Substitutions in a nanobody directed at the toxin RelE

The surface of RelE that this nanobody covers is made of helices, a neighbouring strand and a short stretch of loop, with hydrophobic side chains lying among charged and polar ones. Every structure and every effect reported here is computed, not measured.

Target sequence: MSDAPTDSPAPYRVEVASPARRDLQRLPSRIVHAVIEFISGPLAGNPHRLSKPLRNDLAGLHSARRGDYRVLLRIDDPNHTIVVVRIDHRAHAYRT

Starting nanobody: EVQLVESGGGLVQAGGSLRLSCVASGITGSIGAMAWYRQPPGNERDWVATILGSITVAADSVKGRFTVSRDNAKNTLYLQMNSLEPEDTATYYCWDHFNRIWGQGTLVTVSS

Predicted starting complex, target first:
């Protein structure tokens, strides 16, 4: 098993840019919590593994998908920080 | 490295208020989100409220009554609980997403 304590690097710091803050404000509380849990837990723990780099007009950004929502982020490795720039959620999943 | 210590719990009458504190030691300024959870007697730990920077969100069952906030100068997370109901009786825990640690818990008992 390769996940000894020395294999558990510190999670990335999480920043949420203004557009993503506005995206969260439009979501039900249960969904906002789920998104925050994802971005602050698994995504912050291994952003390169859990996201895919984007190309063309979106070069420099990454996309991470979890269920019914997609998170667009910038990964700032020198500062060990991820910056969440957008959060998209499918409308048909909002009812709960 | 990081330790969380909750306080402020106790016995309060229904309709009353309490303010819980969670004092963090170590480096907490580099964390993403912190949260309050609660565990009613004989039940599982349930989410109460979360703060990430200036973003706050609370569970529907406590929305409007409970407010989470943070004082970065004191490395302290707060939960202001108003209009308390007997079903709010639980041990309340602080959770640090960055360091993935729990506090010891503080018991809140709301009598009818």
């Amino acid at each position: 098993m390769s996940d000894a304590p020395t294999d558990s690097p510190a999670p990335y710091r999480v920043e949420v840019a203004s557009p993503a803050r506005r995206d969260l404000q439009r979501l039900p509380s249960r969904i906002v919590h789920a998104v925050i849990e994802f971005i602050s837990g698994p995504l912050a723990g291994n952003p390169h593994r859990l996201s895919k780099p984007l190309r063309n007009d979106l070069a420099g950004l990454h996309s991470a998908r979890r269920g019914d929502y997609r998170v667009l982020l910038r990964i700032d490795d020198p500062n060990h920080t991820i910056v969440v720039v957008r959060i998209d959620h499918r409308a048909h999943a909002y009812r709960t | 490295e990081v330790q969380l210590v909750e306080s402020g719990g106790g016995l309060v009458q229904a309709g009353g208020s309490l303010r819980l504190s969670c004092v963090a030691s170590g480096i907490t300024g580099s964390i993403g989100a912190m949260a309050w959870y609660r565990q009613p007697p004989g039940n599982e730990r349930d989410w109460v409220a979360t703060i990430l920077g200036s973003i706050t969100v609370a569970a529907d069952s406590v929305k409007g009554r409970f407010t989470v906030s943070r004082d970065n100068a004191k490395n302290t997370l707060y939960l202001q609980m108003n209009s308390l109901e007997p079903e709010d009786t639980a041990t309340y825990y602080c959770w640090d997403h960055f360091n993935r640690i729990w506090g010891q818990g503080t018991l809140v008992t709301v009598s009818s």

Residues are numbered sequentially along each chain, not by an antibody scheme. Each step makes a pair of substitutions in the running best, initially the starting nanobody, and is judged against it.

Step 1. Do G32Y in CDR1 and L52T in CDR2 disrupt the binder's association with the target? Prediction: yes, severely. The binder's L52 lies against target V14, I36 and I39, whereas the smaller, more polar threonine meets V32 and I36. Binder position 32, previously without a steady contact, now reaches target R21 and L24. The pose shifts, and the hydrogen bonds from binder W47 to target H33 and binder S54 to target R21 disappear. New contacts need not repay the loss of old ones.

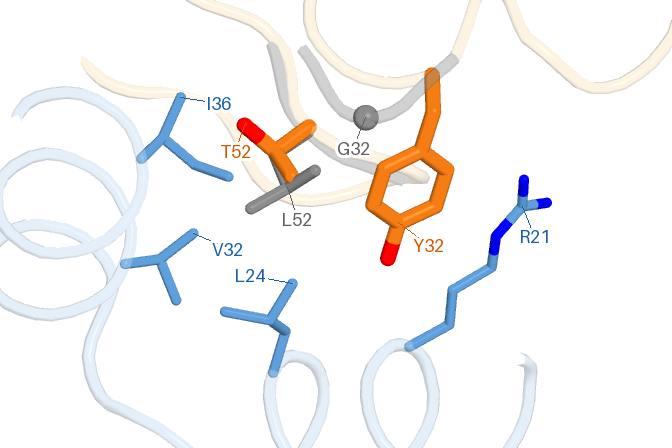
L52T and G32Y near target R21, L24, V32 and I36, with the old binder laid onto the new pose, old side chains gray, new ones orange and target residues blue. Only one of the repeated predictions is pictured each time, with dashes for its possible hydrogen bonds; the text counts only contacts that most of the models share.

Step 2. Is complex formation favoured or disfavoured by I55E in CDR2 with R100S in CDR3? Prediction: strongly disfavoured. The binder's I55 rests on target V16, R21 and L24. Glutamate forms a salt bridge with R21, but gives up the hydrophobic partners and sits near the like charge of target E15, probably a poor exchange. Binder position 100 only grazes the target either way. The pose moves, breaking hydrogen bonds to target H33 and E37.

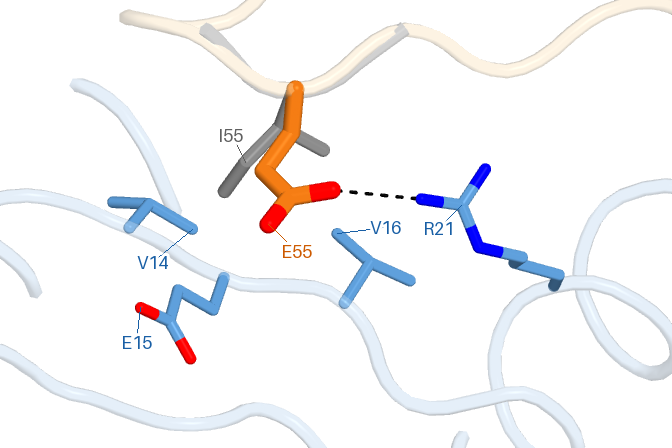
I55E near target V14, E15, V16 and R21, with the old binder laid onto the new pose.

Step 3. Suppose L52I and, in CDR3, F98V were present. Would this nanobody become a poorer binder? Prediction: yes, a far poorer one. Isoleucine at 52 touches target V14 and V16 but leaves I36 and I39, while valine at 98 loses the phenylalanine's contact with target P11. The binder shifts and sheds hydrogen bonds to target H33 and R21. Altered branching at 52, shorter reach at 98, or both could be responsible.

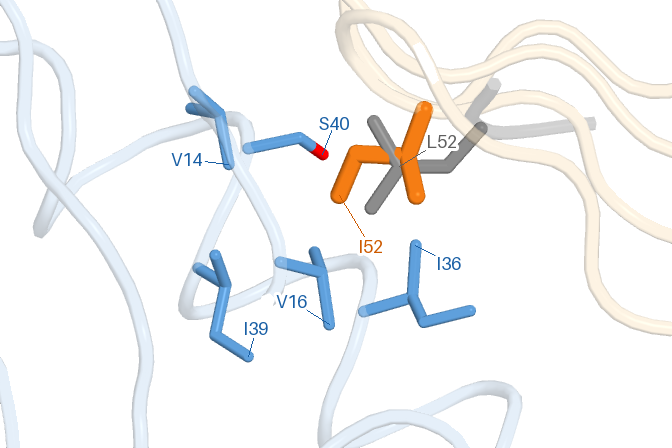
L52I among target V14, V16, I36, I39 and S40.

Step 4. Do T50Q and L52F, both in CDR2, disrupt association? Prediction: yes, badly. Glutamine preserves the threonine's hydrogen bond to target H33 and its contact with I36. Phenylalanine meets target V14, V16 and I36, but not I39. Further along the loop, binder S54 loses its bond to target R21 and binder I55 leaves target V16, which suggests that the added bulk displaces its neighbours.

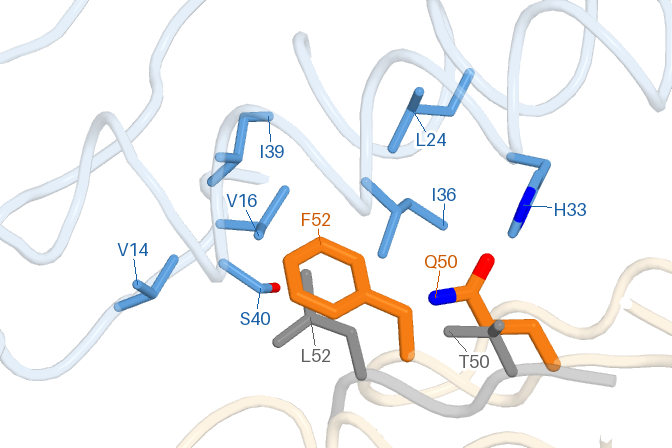
L52F and T50Q with target V14, V16, L24, H33, I36, I39 and S40.

Step 5. Is complex formation favoured or disfavoured by S30G in CDR1 with F98L? Prediction: neither; it is essentially unaffected. Glycine removes only a glancing contact with target R13, and leucine still reaches target P11, as valine did not. An aromatic ring therefore seems dispensable at binder position 98. The pair is not carried forward.

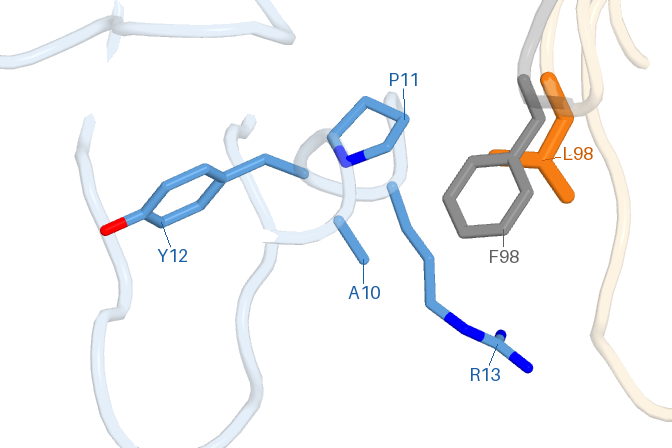
F98L beside target A10, P11, Y12 and R13.

Step 6. Suppose the binder carried L52A and S54T in CDR2. Would it bind more poorly? Prediction: yes, much more poorly. Of the leucine's target partners, alanine keeps only I36, presumably leaving hydrophobic surface uncovered. Threonine at 54 merely brushes target R21, where serine made a hydrogen bond. Both positions lose something, so the blame cannot be divided.

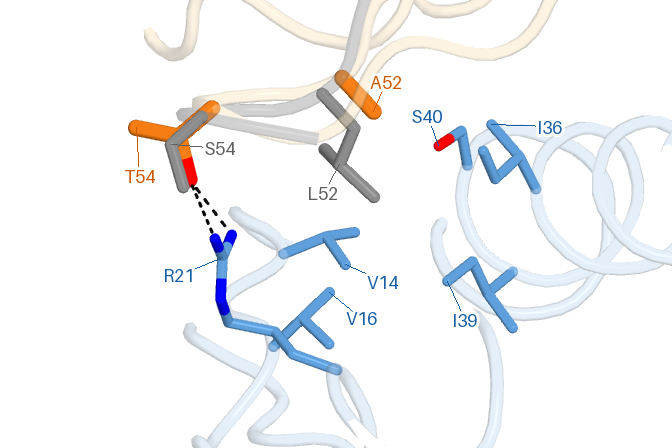
L52A and S54T with target V14, V16, R21, I36, I39 and S40.

Step 7. Do S30L and G32D in CDR1 disrupt association? Prediction: no, it stays about the same. Leucine settles against target R13, whose long side chain offers some nonpolar surface, while aspartate, like the glycine before it, finds no steady partner. The added contact brings no evident gain, and the starting nanobody remains the running best.

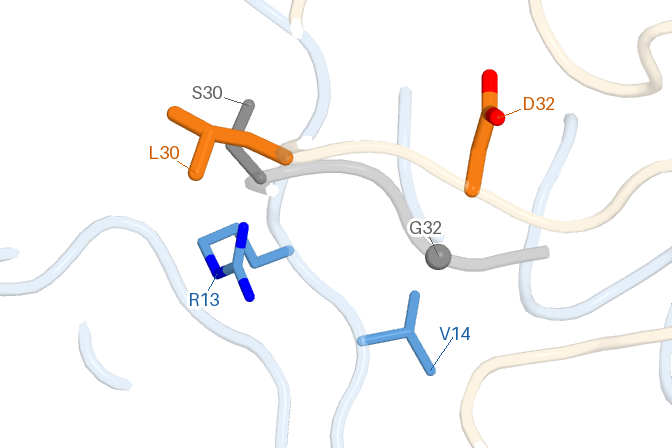
G32D and S30L near target R13 and V14.

Step 8. Is complex formation favoured or disfavoured by L52S with F98Q? Prediction: heavily disfavoured. The variant cannot be placed reliably on the target, so its contacts are unknown. Polar side chains replace those that covered target V14, I36, I39 and P11, and they are plausibly ill suited to such nonpolar partners.

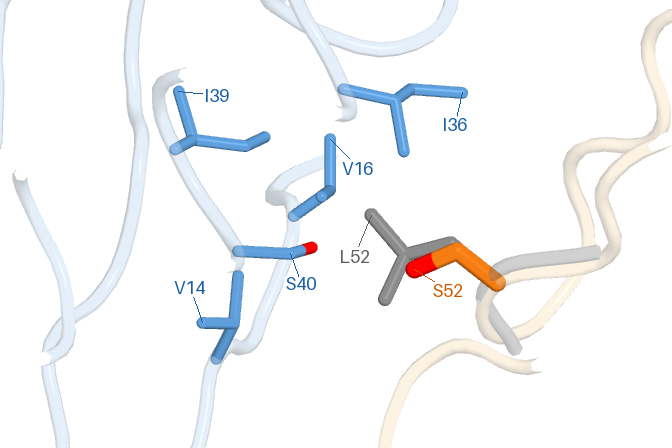
L52S near target V14, V16, I36, I39 and S40, with the variant laid onto the earlier design's pose.

Step 9. Suppose A33Y in CDR1 and S54Q were present. Would the binder be poorer? Prediction: yes, far poorer, with no dependable binding position. The binder's A33 just reaches target I36 and S40, so a tyrosine may find too little room. Glutamine also replaces the serine that bonds to target R21, and its part cannot be separated.

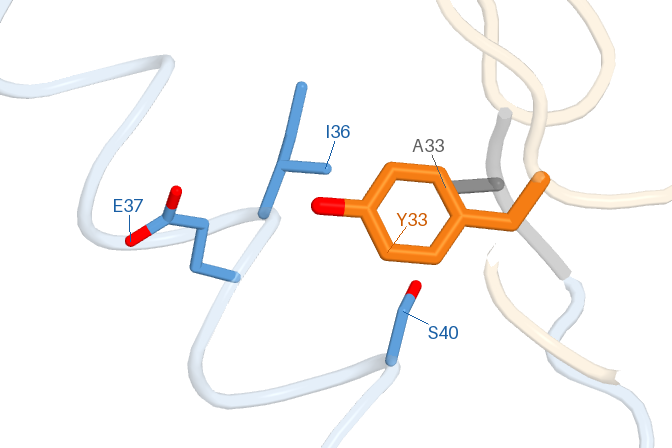
A33Y beside target I36, E37 and S40.

Step 10. Do A33L and, in CDR2, V57I disrupt association? Prediction: yes, greatly. The binder's V57 sits against target S29 and V32, and isoleucine adds only one carbon, whereas leucine enlarges position 33 considerably. Crowding at 33 would fit both this step and the previous one, but the complex is too uncertain to confirm it.

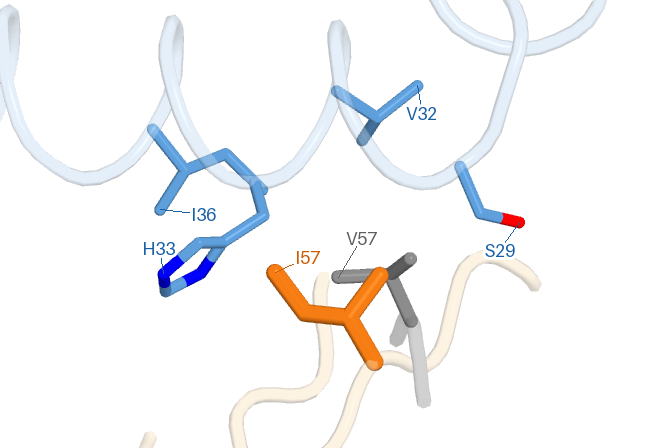
V57I beside target S29, V32, H33 and I36.

Step 11. Is complex formation favoured or disfavoured by L52I with I55P? Prediction: strongly disfavoured, and no arrangement of the partners is trustworthy. Both original side chains cover hydrophobic target residues, from V14 and V16 to L24 and I39. Proline offers less reach and restricts the backbone, which may distort CDR2.

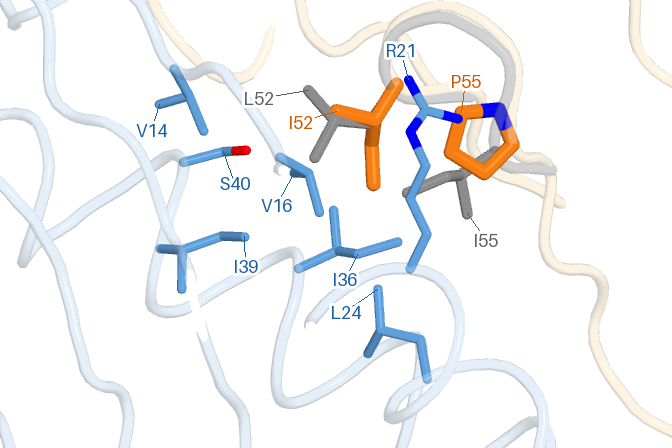
L52I and I55P near target V14, V16, R21, L24, I36, I39 and S40, with the variant laid onto the earlier design's pose.

Step 12. Suppose T50P and L52S were present. Would the nanobody bind less well? Prediction: yes, far less well, and where it sits is unresolved. Proline lacks the hydroxyl that threonine can offer target H33 and may strain the binder's backbone. Serine again removes the leucine's hydrophobic bulk. Either could suffice.

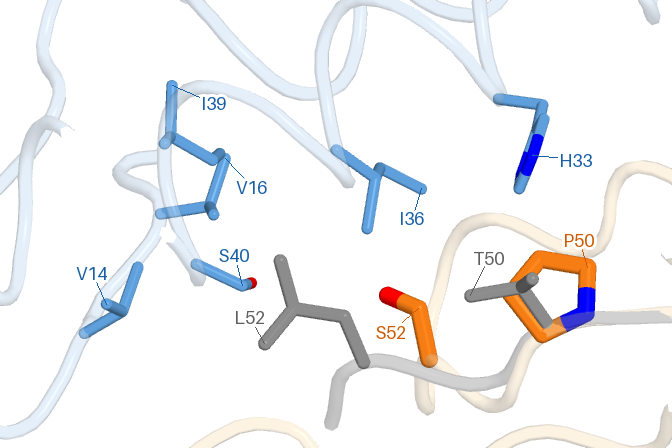
L52S and T50P near target V14, V16, H33, I36, I39 and S40, with the variant laid onto the earlier design's pose.

Step 13. Do S30N and I31R in CDR1 disrupt association? Prediction: no, association is promoted, and this becomes the running best. Asparagine only skims target R13, as serine did, and position 31 has no steady contact before or after. Elsewhere, binder H97 gains a hydrogen bond to target E37, while binder T50 loses its bond to target H33. The substituted residues' own contacts do not explain the gain.

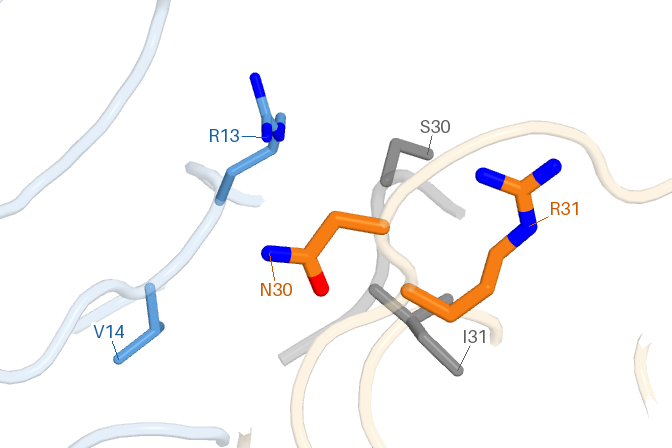
S30N and I31R near target R13 and V14.

Step 14. Is complex formation favoured or disfavoured by N30Q with S54E? Prediction: neither; it is about unchanged. In the running best, S54 only lightly touches target R21, and glutamate turns this into a salt bridge. Glutamine at 30 has no steady contact, while binder F98 gains one with target R13. An exposed salt bridge may barely repay the cost of shedding water. Neither substitution is kept.

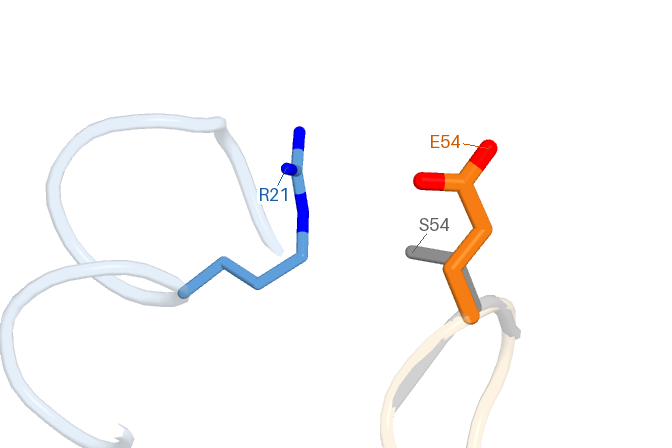
S54E beside target R21.

Step 15. Suppose L52P and R100V were present. Would this be a poorer binder? Prediction: yes, a much poorer one, with no credible placement on the target. In the running best, L52 contacts target V14, V16 and I36, and R100 hydrogen-bonds to the backbone of target G41. Proline probably cannot fill the leucine's space, and valine's side chain cannot make that bond.

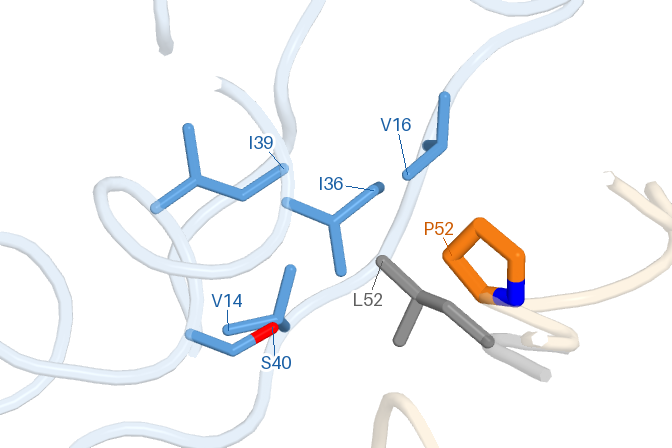
L52P among target V14, V16, I36, I39 and S40.

Step 16. Do N30Y and F98Y disrupt association? Prediction: no, association is promoted, and both are kept. Tyrosine at 30 lies against target R13 and hydrogen-bonds to the backbone of target V14. Tyrosine at 98 retains target P11 and adds R13, although binder L52 loses contact with target V14. Aromatic rings suit arginine, and the backbone bond is something leucine at 30 did not supply. These may explain the gain, but neither tyrosine is tested alone.

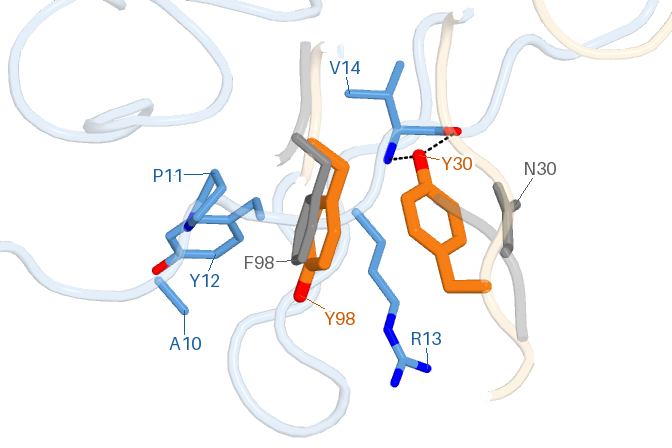
F98Y and N30Y with target A10, P11, Y12, R13 and V14.

The overall best carries S30Y, I31R and F98Y relative to the start. It is predicted to bind better than the starting nanobody, with a confidently modelled interface.

Final nanobody: EVQLVESGGGLVQAGGSLRLSCVASGITGYRGAMAWYRQPPGNERDWVATILGSITVAADSVKGRFTVSRDNAKNTLYLQMNSLEPEDTATYYCWDHYNRIWGQGTLVTVSS

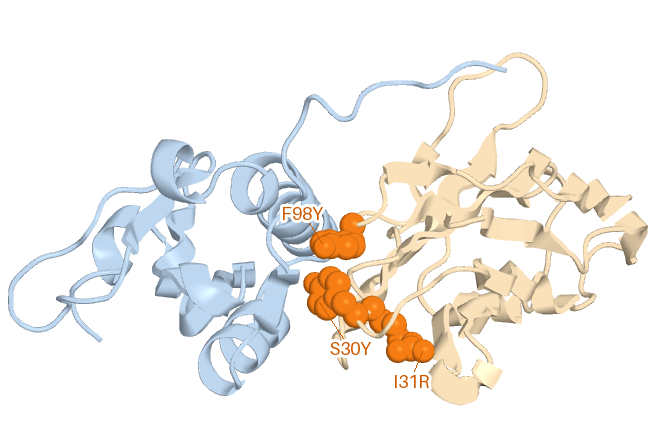
The whole final complex, with the target pale blue, the binder pale orange and side chains that differ from the start as orange spheres.

What, then, does RelE want from a binder? The predictions favour a hydrophobic CDR2, with L52 and I55 against target V16, T50 against target I36 and V57 against target S29 and V32. Around these, binder Y37 and H97 hydrogen-bond to target E37, W47 to target H33, and S54 to target R21, where a glutamate also appears tolerated. They favour tyrosines at binder positions 30 and 98, flanking target R13, with the one at 98 also covering P11. The binder's R31 comes along without a demonstrated role.

The predictions argue against replacing L52, since every variant that does so fares far worse, though always alongside another substitution. With the same caveat, they discourage bulk at binder position 33, glutamate at 55 and proline in CDR2.